# Fitting a minibinder to a Streptomyces HEAT repeat protein

A tryptophan in a loop is the landmark of this site on a HEAT repeat domain-containing protein from Streptomyces. Beside it lie helices bearing leucines, alanines and a phenylalanine, bordered by charged side chains. The starting binder was an 89-residue helical miniprotein.

Target sequence: MQVRKDSDGPLYALCVKAIQSLGEIGTPEANRFLKGIATSEPSVWPAPLRWHAAEELGIEDELGFDEDEMLGGL

Starting binder: MRRARRRRRLREIVRRLRARYSERALLEAIRQLIRAYPPAFEWLREERRRGRRPSRREALRRFLSVISGRDGRVLEFLRELIREEERAA

Structure prediction before any mutation:
Amino acid sequence: MQVRKDSDGPLYALCVKAIQSLGEIGTPEANRFLKGIATSEPSVWPAPLRWHAAEELGIEDELGFDEDEMLGGL
Amino acid sequence: MRRARRRRRLREIVRRLRARYSERALLEAIRQLIRAYPPAFEWLREERRRGRRPSRREALRRFLSVISGRDGRVLEFLRELIREEERAA
Repeated sequence: MQVRKDSDGPLYALCVKAIQSLGEIGTPEANRFLKGIATSEPSVWPAPLRWHAAEELGIEDELGFDEDEMLGGL
Repeated sequence: MRRARRRRRLREIVRRLRARYSERALLEAIRQLIRAYPPAFEWLREERRRGRRPSRREALRRFLSVISGRDGRVLEFLRELIREEERAA
């Protein structure tokens, strides 16, 4: 299943900010939630949201995100 | 520069909420918001497939209905995020 681009809606933006809020909390529990999102299956979370979670943890390069899937309008 | 300003504002929002709510409460609120995204976005895509174009306000109301909770923590967090999104636009 191809991860779809979801960046055109206000819902995507709100979800990104929620993910970033986990990064601002920065506790071990928050980081576990972030890692769960970042490593989830593409059918569960689209690549741009997974990438944002990985970026908060600093592991986006290690996880190897597809650039085409990442070209959602932010 | 624009990203840095938005991140500073988000940090302030989180700090204010941390002063009122425990980490556990905030994590649960964030979890509810994030888990509401797939069904709310699927609804939005269905509306567009039918030739409709819901307004930003209508889309946000649908998002709120998916959350369904009357949890003040979720509502307060969501209000702050909406304000920040409006500034970023």

Every structure and binding outcome here came from computational prediction, and none was measured. Each mutant was built on the running best, initially the starting binder, and compared with it. Replacements always refer to the binder.

## Along the target helix from P10 to I25

The first mutant carried L10->T, in binder helix 1, where the leucine had rested against target Q20. It was predicted to perform worse than the starting binder. The threonine hydrogen-bonded to Q20 and reached target S21, but binder I82 lost target L14. Threonine branches at its beta carbon and suits helices poorly, which may have outweighed the new bond.

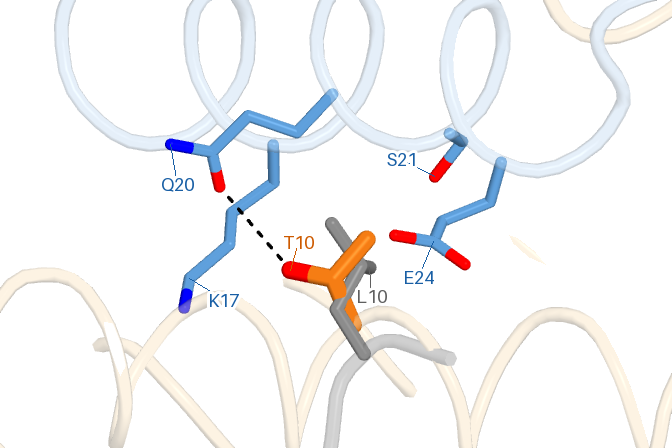
L10->T beside target K17, Q20, S21 and E24, with the old side chain gray, the new one orange and target residues blue. Throughout, dashed lines are the polar contacts of just the one model drawn; some don't hold up in repeat predictions, and the text doesn't count them.

The next mutant combined R35->L in helix 2 with L60->Y in helix 3. R35 had made no lasting target contact, and L60 had only grazed target P10, L11 and L14. With both installed, the binder was predicted to be superior, and it became the running best. L35 met target F33, while Y60 settled against P10 and L11. Both plausibly covered more nonpolar surface, though neither was tested alone.

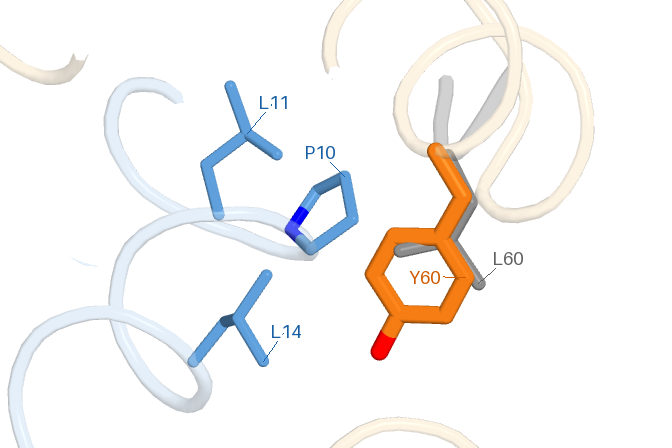
L60->Y with target P10, L11 and L14.

A59->F in helix 3 came with L81->I in helix 4. The alanine had touched target P10, and the leucine target K17 and A18. The computed outcome was a large loss. F59 lay against target D8 instead of P10, and I81 exchanged A18 for target L14. A ring beside an acid or altered branching at position 81 could each have spoiled the fit.

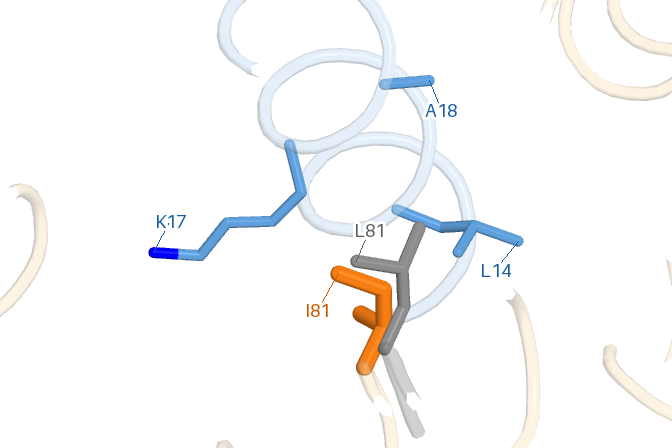
L81->I with target L14, K17 and A18.

E84->R reversed the charge of a helix 4 residue that had brushed target K17. The modelled association was disfavored relative to the running best. The arginine put its positive charge close to that lysine, and binder L81 lost target A18. Repulsion between like charges was the likely cause.

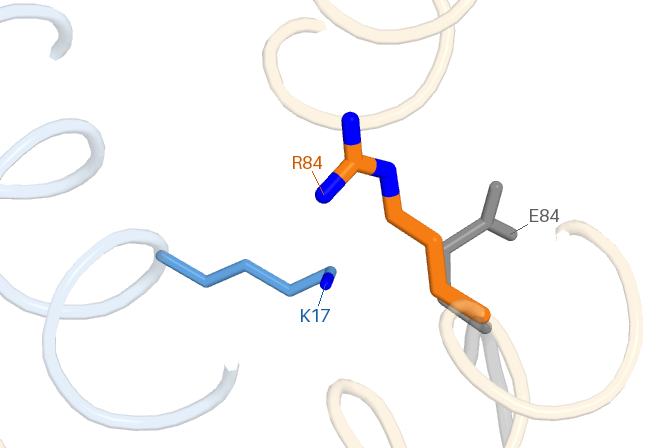
E84->R with target K17.

V14->T changed a helix 1 valine that had sat against target S21 and E24. The replacement was predicted to weaken binding. Threonine kept E24 but lost S21, and binder R6 came near the like-charged target K17. Valine and threonine have almost the same shape, so trading a methyl for a hydroxyl probably made the difference.

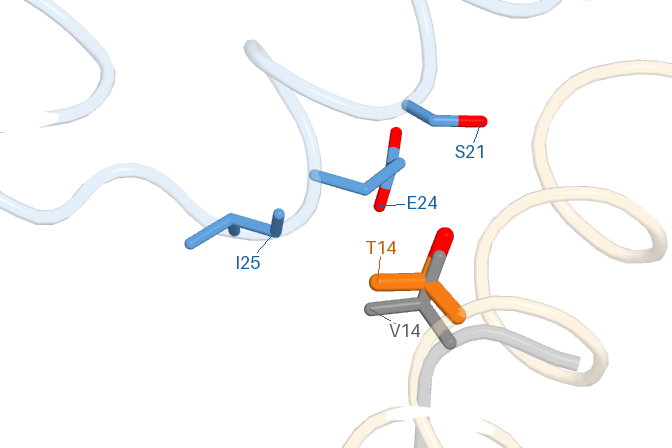
V14->T with target S21, E24 and I25.

L10->Y revisited the helix 1 leucine, which in the running best touched target K17 and Q20. Predicted affinity was far lower. The model could not place this mutant reliably, leaving no contacts to interpret. One guess is that the ring was too bulky for the space.

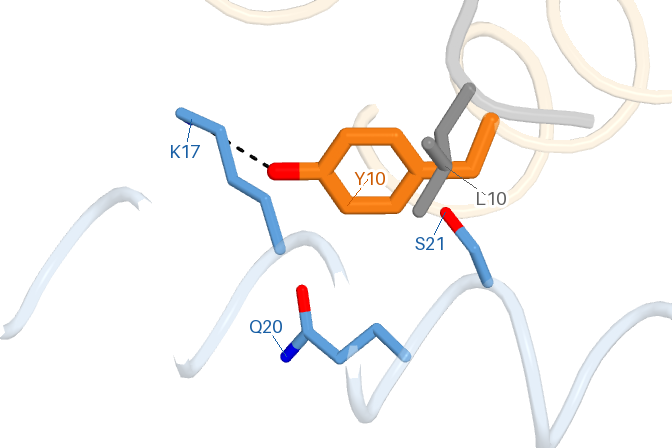
L10->Y with target K17, Q20 and S21.

## The target's loops and the rim

R48->S shortened a helix 2 arginine that had hydrogen-bonded to the backbone of target S7. This mutant was predicted to perform worse than the running best. Serine held no target contact, and binder L35 and F41 lost target F33 and P46, respectively. It was probably too short to reach the loop, and the rest of the helix may have shifted.

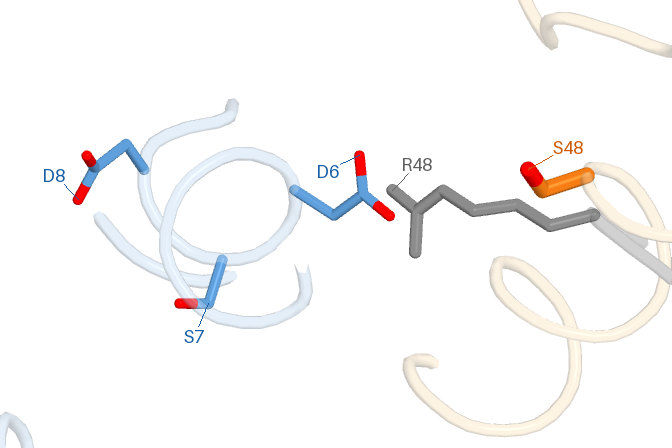
R48->S with target D6, S7 and D8.

R56->M removed the charge from a helix 3 residue lying against target P10. The result was an inferior binder in the prediction. Methionine touched the same proline, so the contacts did not explain the loss, although the nearby target D8 might favor a positive side chain.

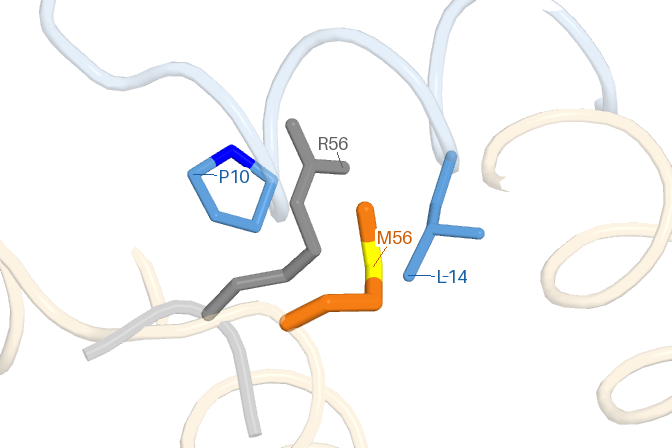
R56->M with target P10 and L14.

P38->R replaced a helix 2 proline that had leaned on target W45. The predicted outcome was a gain, and this mutant became the running best. Arginine kept W45, added target V44 and hydrogen-bonded to the V44 backbone. Binder Y37 left W45 but gained a bond to the backbone of target L11, and binder R45 reached target S43. The long side chain seemed well suited to this loop, and removing proline may also have relaxed the helix.

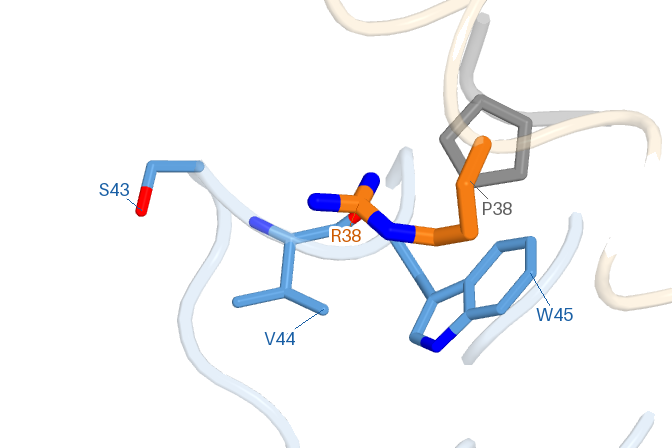
P38->R with target S43, V44 and W45.

R3->H altered a residue near the start of helix 1 that had no persistent target contact. The modelled association was on par with the running best, and the replacement was not kept. Histidine found no partner either, as might be expected outside the interface.

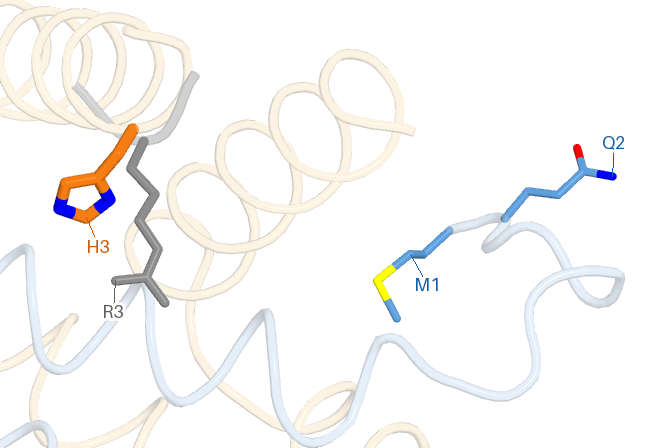
R3->H with target M1 and Q2.

## The nonpolar patch around target F33

I34->L in helix 2 was paired with R56->L in helix 3. I34 had nestled among target A18, I19, L22, F33 and W45, while R56 now touched target L74 and formed a salt bridge with target D8. The pair was predicted to weaken binding. L34 traded L22 for target C15, and L56 touched target P10, with the salt bridge gone. Losing R56 had already been unfavorable, so the leucine at 34 could not be blamed on its own.

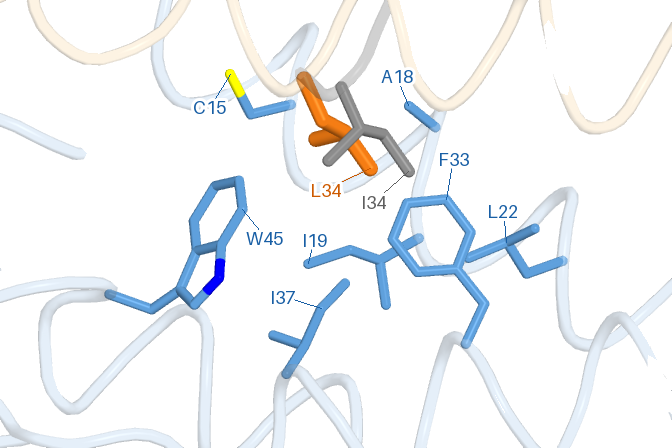
I34->L with target C15, A18, I19, L22, F33, I37 and W45.

I34->Y then changed the same enclosed isoleucine alone. Computed affinity was far lower than for the running best. Tyrosine touched target F33 and W45 and hydrogen-bonded to W45, but lost target A18, I19 and L22. Binder L26, I30 and L35 also lost contacts. The ring apparently could not fit the hollow, and a hydrogen bond did not compensate.

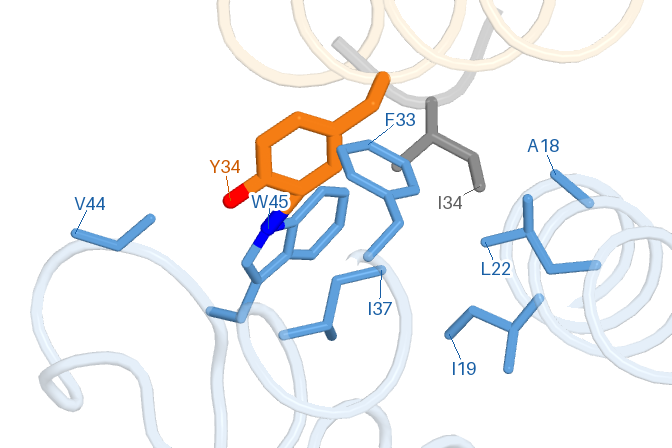
I34->Y with target A18, I19, L22, F33, I37, V44 and W45.

L35->K and E84->A came together, replacing binder residues that had touched target F33 and K17, respectively. This mutant was predicted to perform far worse. K35 lost hold of the target, and A84 still touched K17 but offered no countercharge. Binder Y37 and R38 also lost their bonds to the target backbone. Uncovering F33 and removing the acid could both have contributed.

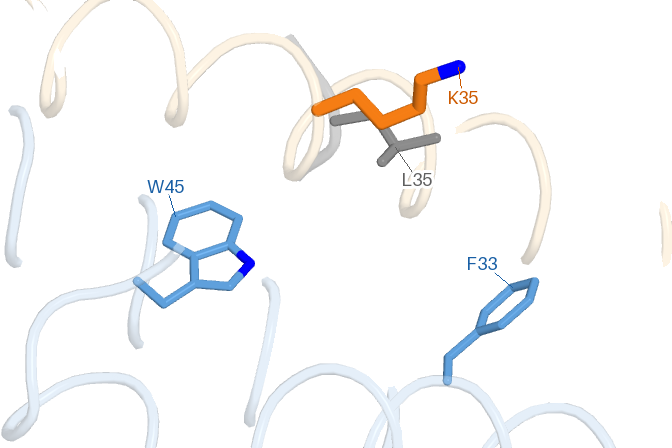
L35->K with target F33 and W45.

R31->M changed another helix 2 residue that lay against target F33. The prediction was a superior binder, which became the running best. Methionine kept that contact, and binder R24 gained a salt bridge with target E29. A flexible, uncharged side chain probably suited this nonpolar patch better than arginine had.

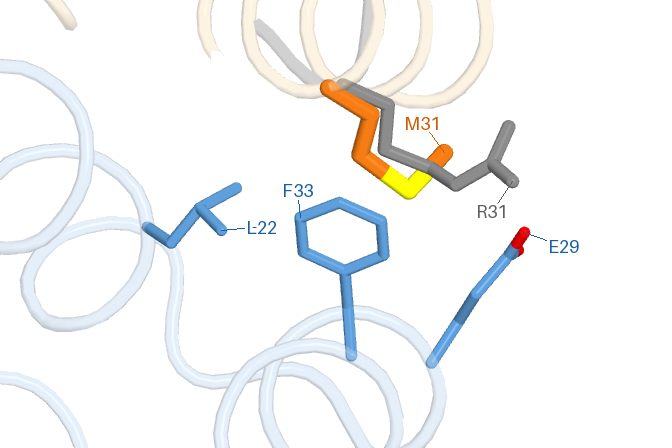
R31->M with target L22, E29 and F33.

## Polar edges near target Q20, S43 and the L11 backbone

L10->A trimmed the helix 1 leucine beside target Q20. The predicted outcome was a wash, so leucine stayed. Alanine still touched Q20, while binder R6 gained a salt bridge with target E55 and binder R7 lost one with target E24. Together with the threonine and tyrosine mutants, this suggested that the position needed a helix-friendly residue of modest size more than leucine itself.

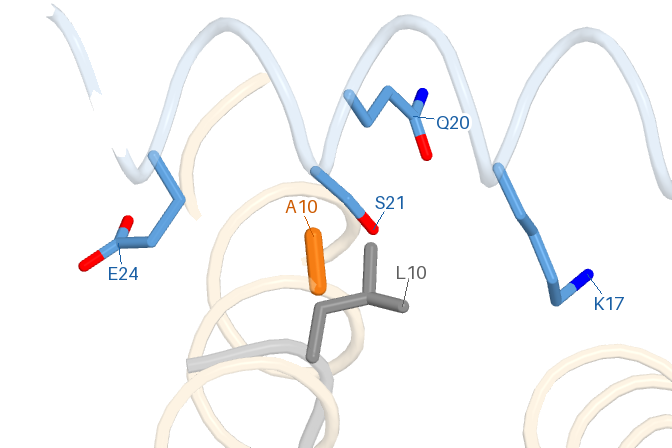
L10->A with target K17, Q20, S21 and E24.

R45->N replaced a helix 2 arginine that had touched target S43 and hydrogen-bonded to its backbone. The modelled association was on par with the running best, which stayed unchanged. Asparagine preserved the hydrogen bond, so a polar group seemed sufficient here, without arginine's length or charge.

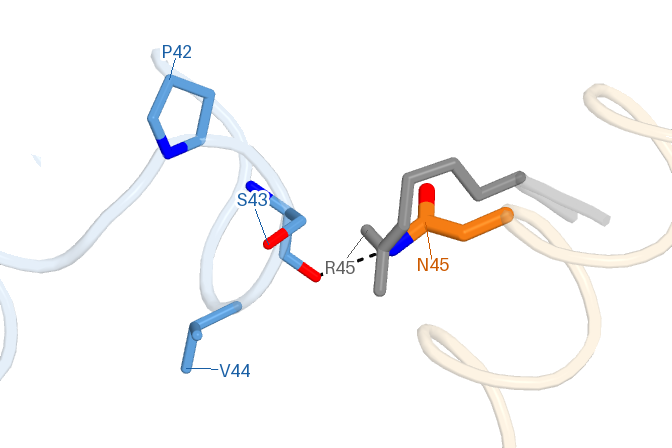
R45->N with target P42, S43 and V44.

Y37->M replaced a helix 2 tyrosine that had lain against target L11 and C15 and hydrogen-bonded to their backbones. It had essentially no predicted effect on binding and was not kept. Methionine gave up those bonds but touched L11, C15 and also target L14, while binder R38 lost target V44. Added nonpolar contact may have offset the lost hydrogen bonds.

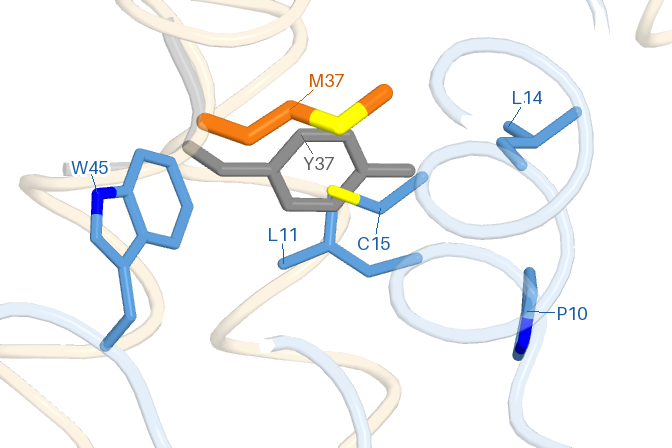
Y37->M with target P10, L11, L14, C15 and W45.

R6->S was combined with L10->A in helix 1. R6 had sat near the like-charged target K17, and L10 against target Q20. Predicted affinity was similar to that of the running best, and neither replacement was kept. S6 hydrogen-bonded to K17 and Q20, A10 retained Q20, and binder R7 again lost its salt bridge with target E24. Since L10->A alone had been neutral, the serine apparently added little.

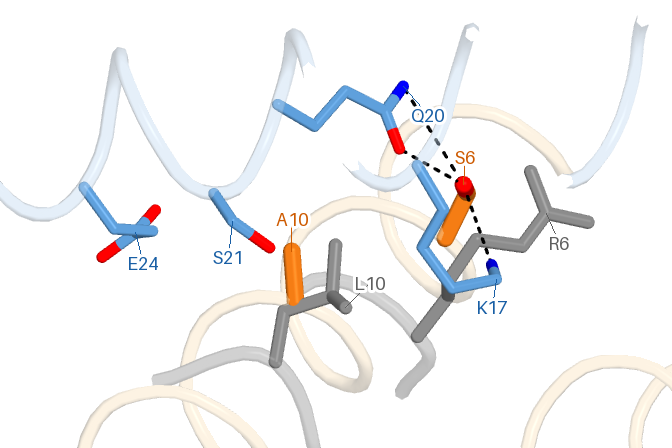
R6->S and L10->A with target K17, Q20, S21 and E24.

## What this target wants

The best design overall carried R31->M, R35->L, P38->R and L60->Y. It was predicted to bind far better than the starting binder, with a confidently modelled interface.

Final binder: MRRARRRRRLREIVRRLRARYSERALLEAIMQLILAYRPAFEWLREERRRGRRPSRREAYRRFLSVISGRDGRVLEFLRELIREEERAA

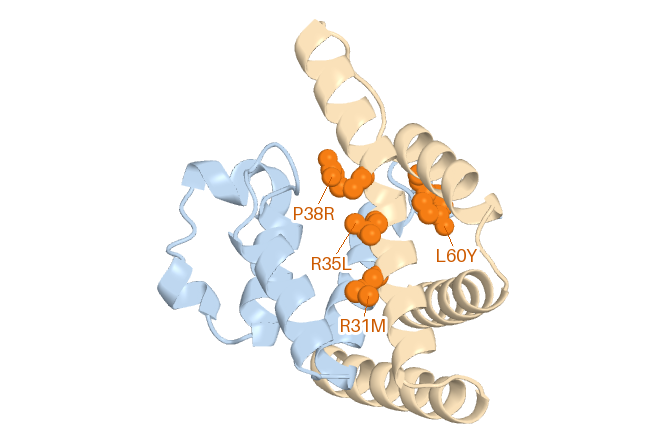
The final complex, with the target pale blue, the binder pale orange and side chains that differ from the start as orange spheres.

Binder helix 2 carried the center of the interface. The predictions favored isoleucine at 34, in the hollow formed by target A18, I19, L22, F33 and W45, with nonpolar M31 and L35 covering F33. Binder Y60 covered target P10, L11 and L14, although it was only tested together with L35. Binder position 37 accepted tyrosine or methionine against target L11 and C15.

Around the edges, the predictions favored arginine at binder position 38, beside target V44 and W45, and retaining the arginines at 48 and 56 near target S7 and D8. They also favored glutamate at binder position 84 beside target K17, valine at 14, and leucine or alanine at 10. Binder position 45 accepted a shorter polar side chain, and position 3 seemed unimportant.

The predictions argued against tyrosine at binder positions 10 and 34, threonine at 10 and 14, and arginine at 84. The pairs A59->F with L81->I and L35->K with E84->A were also strongly disfavored. A new hydrogen bond alone was no guarantee of better predicted binding: the side chain also had to suit its helix and the space available.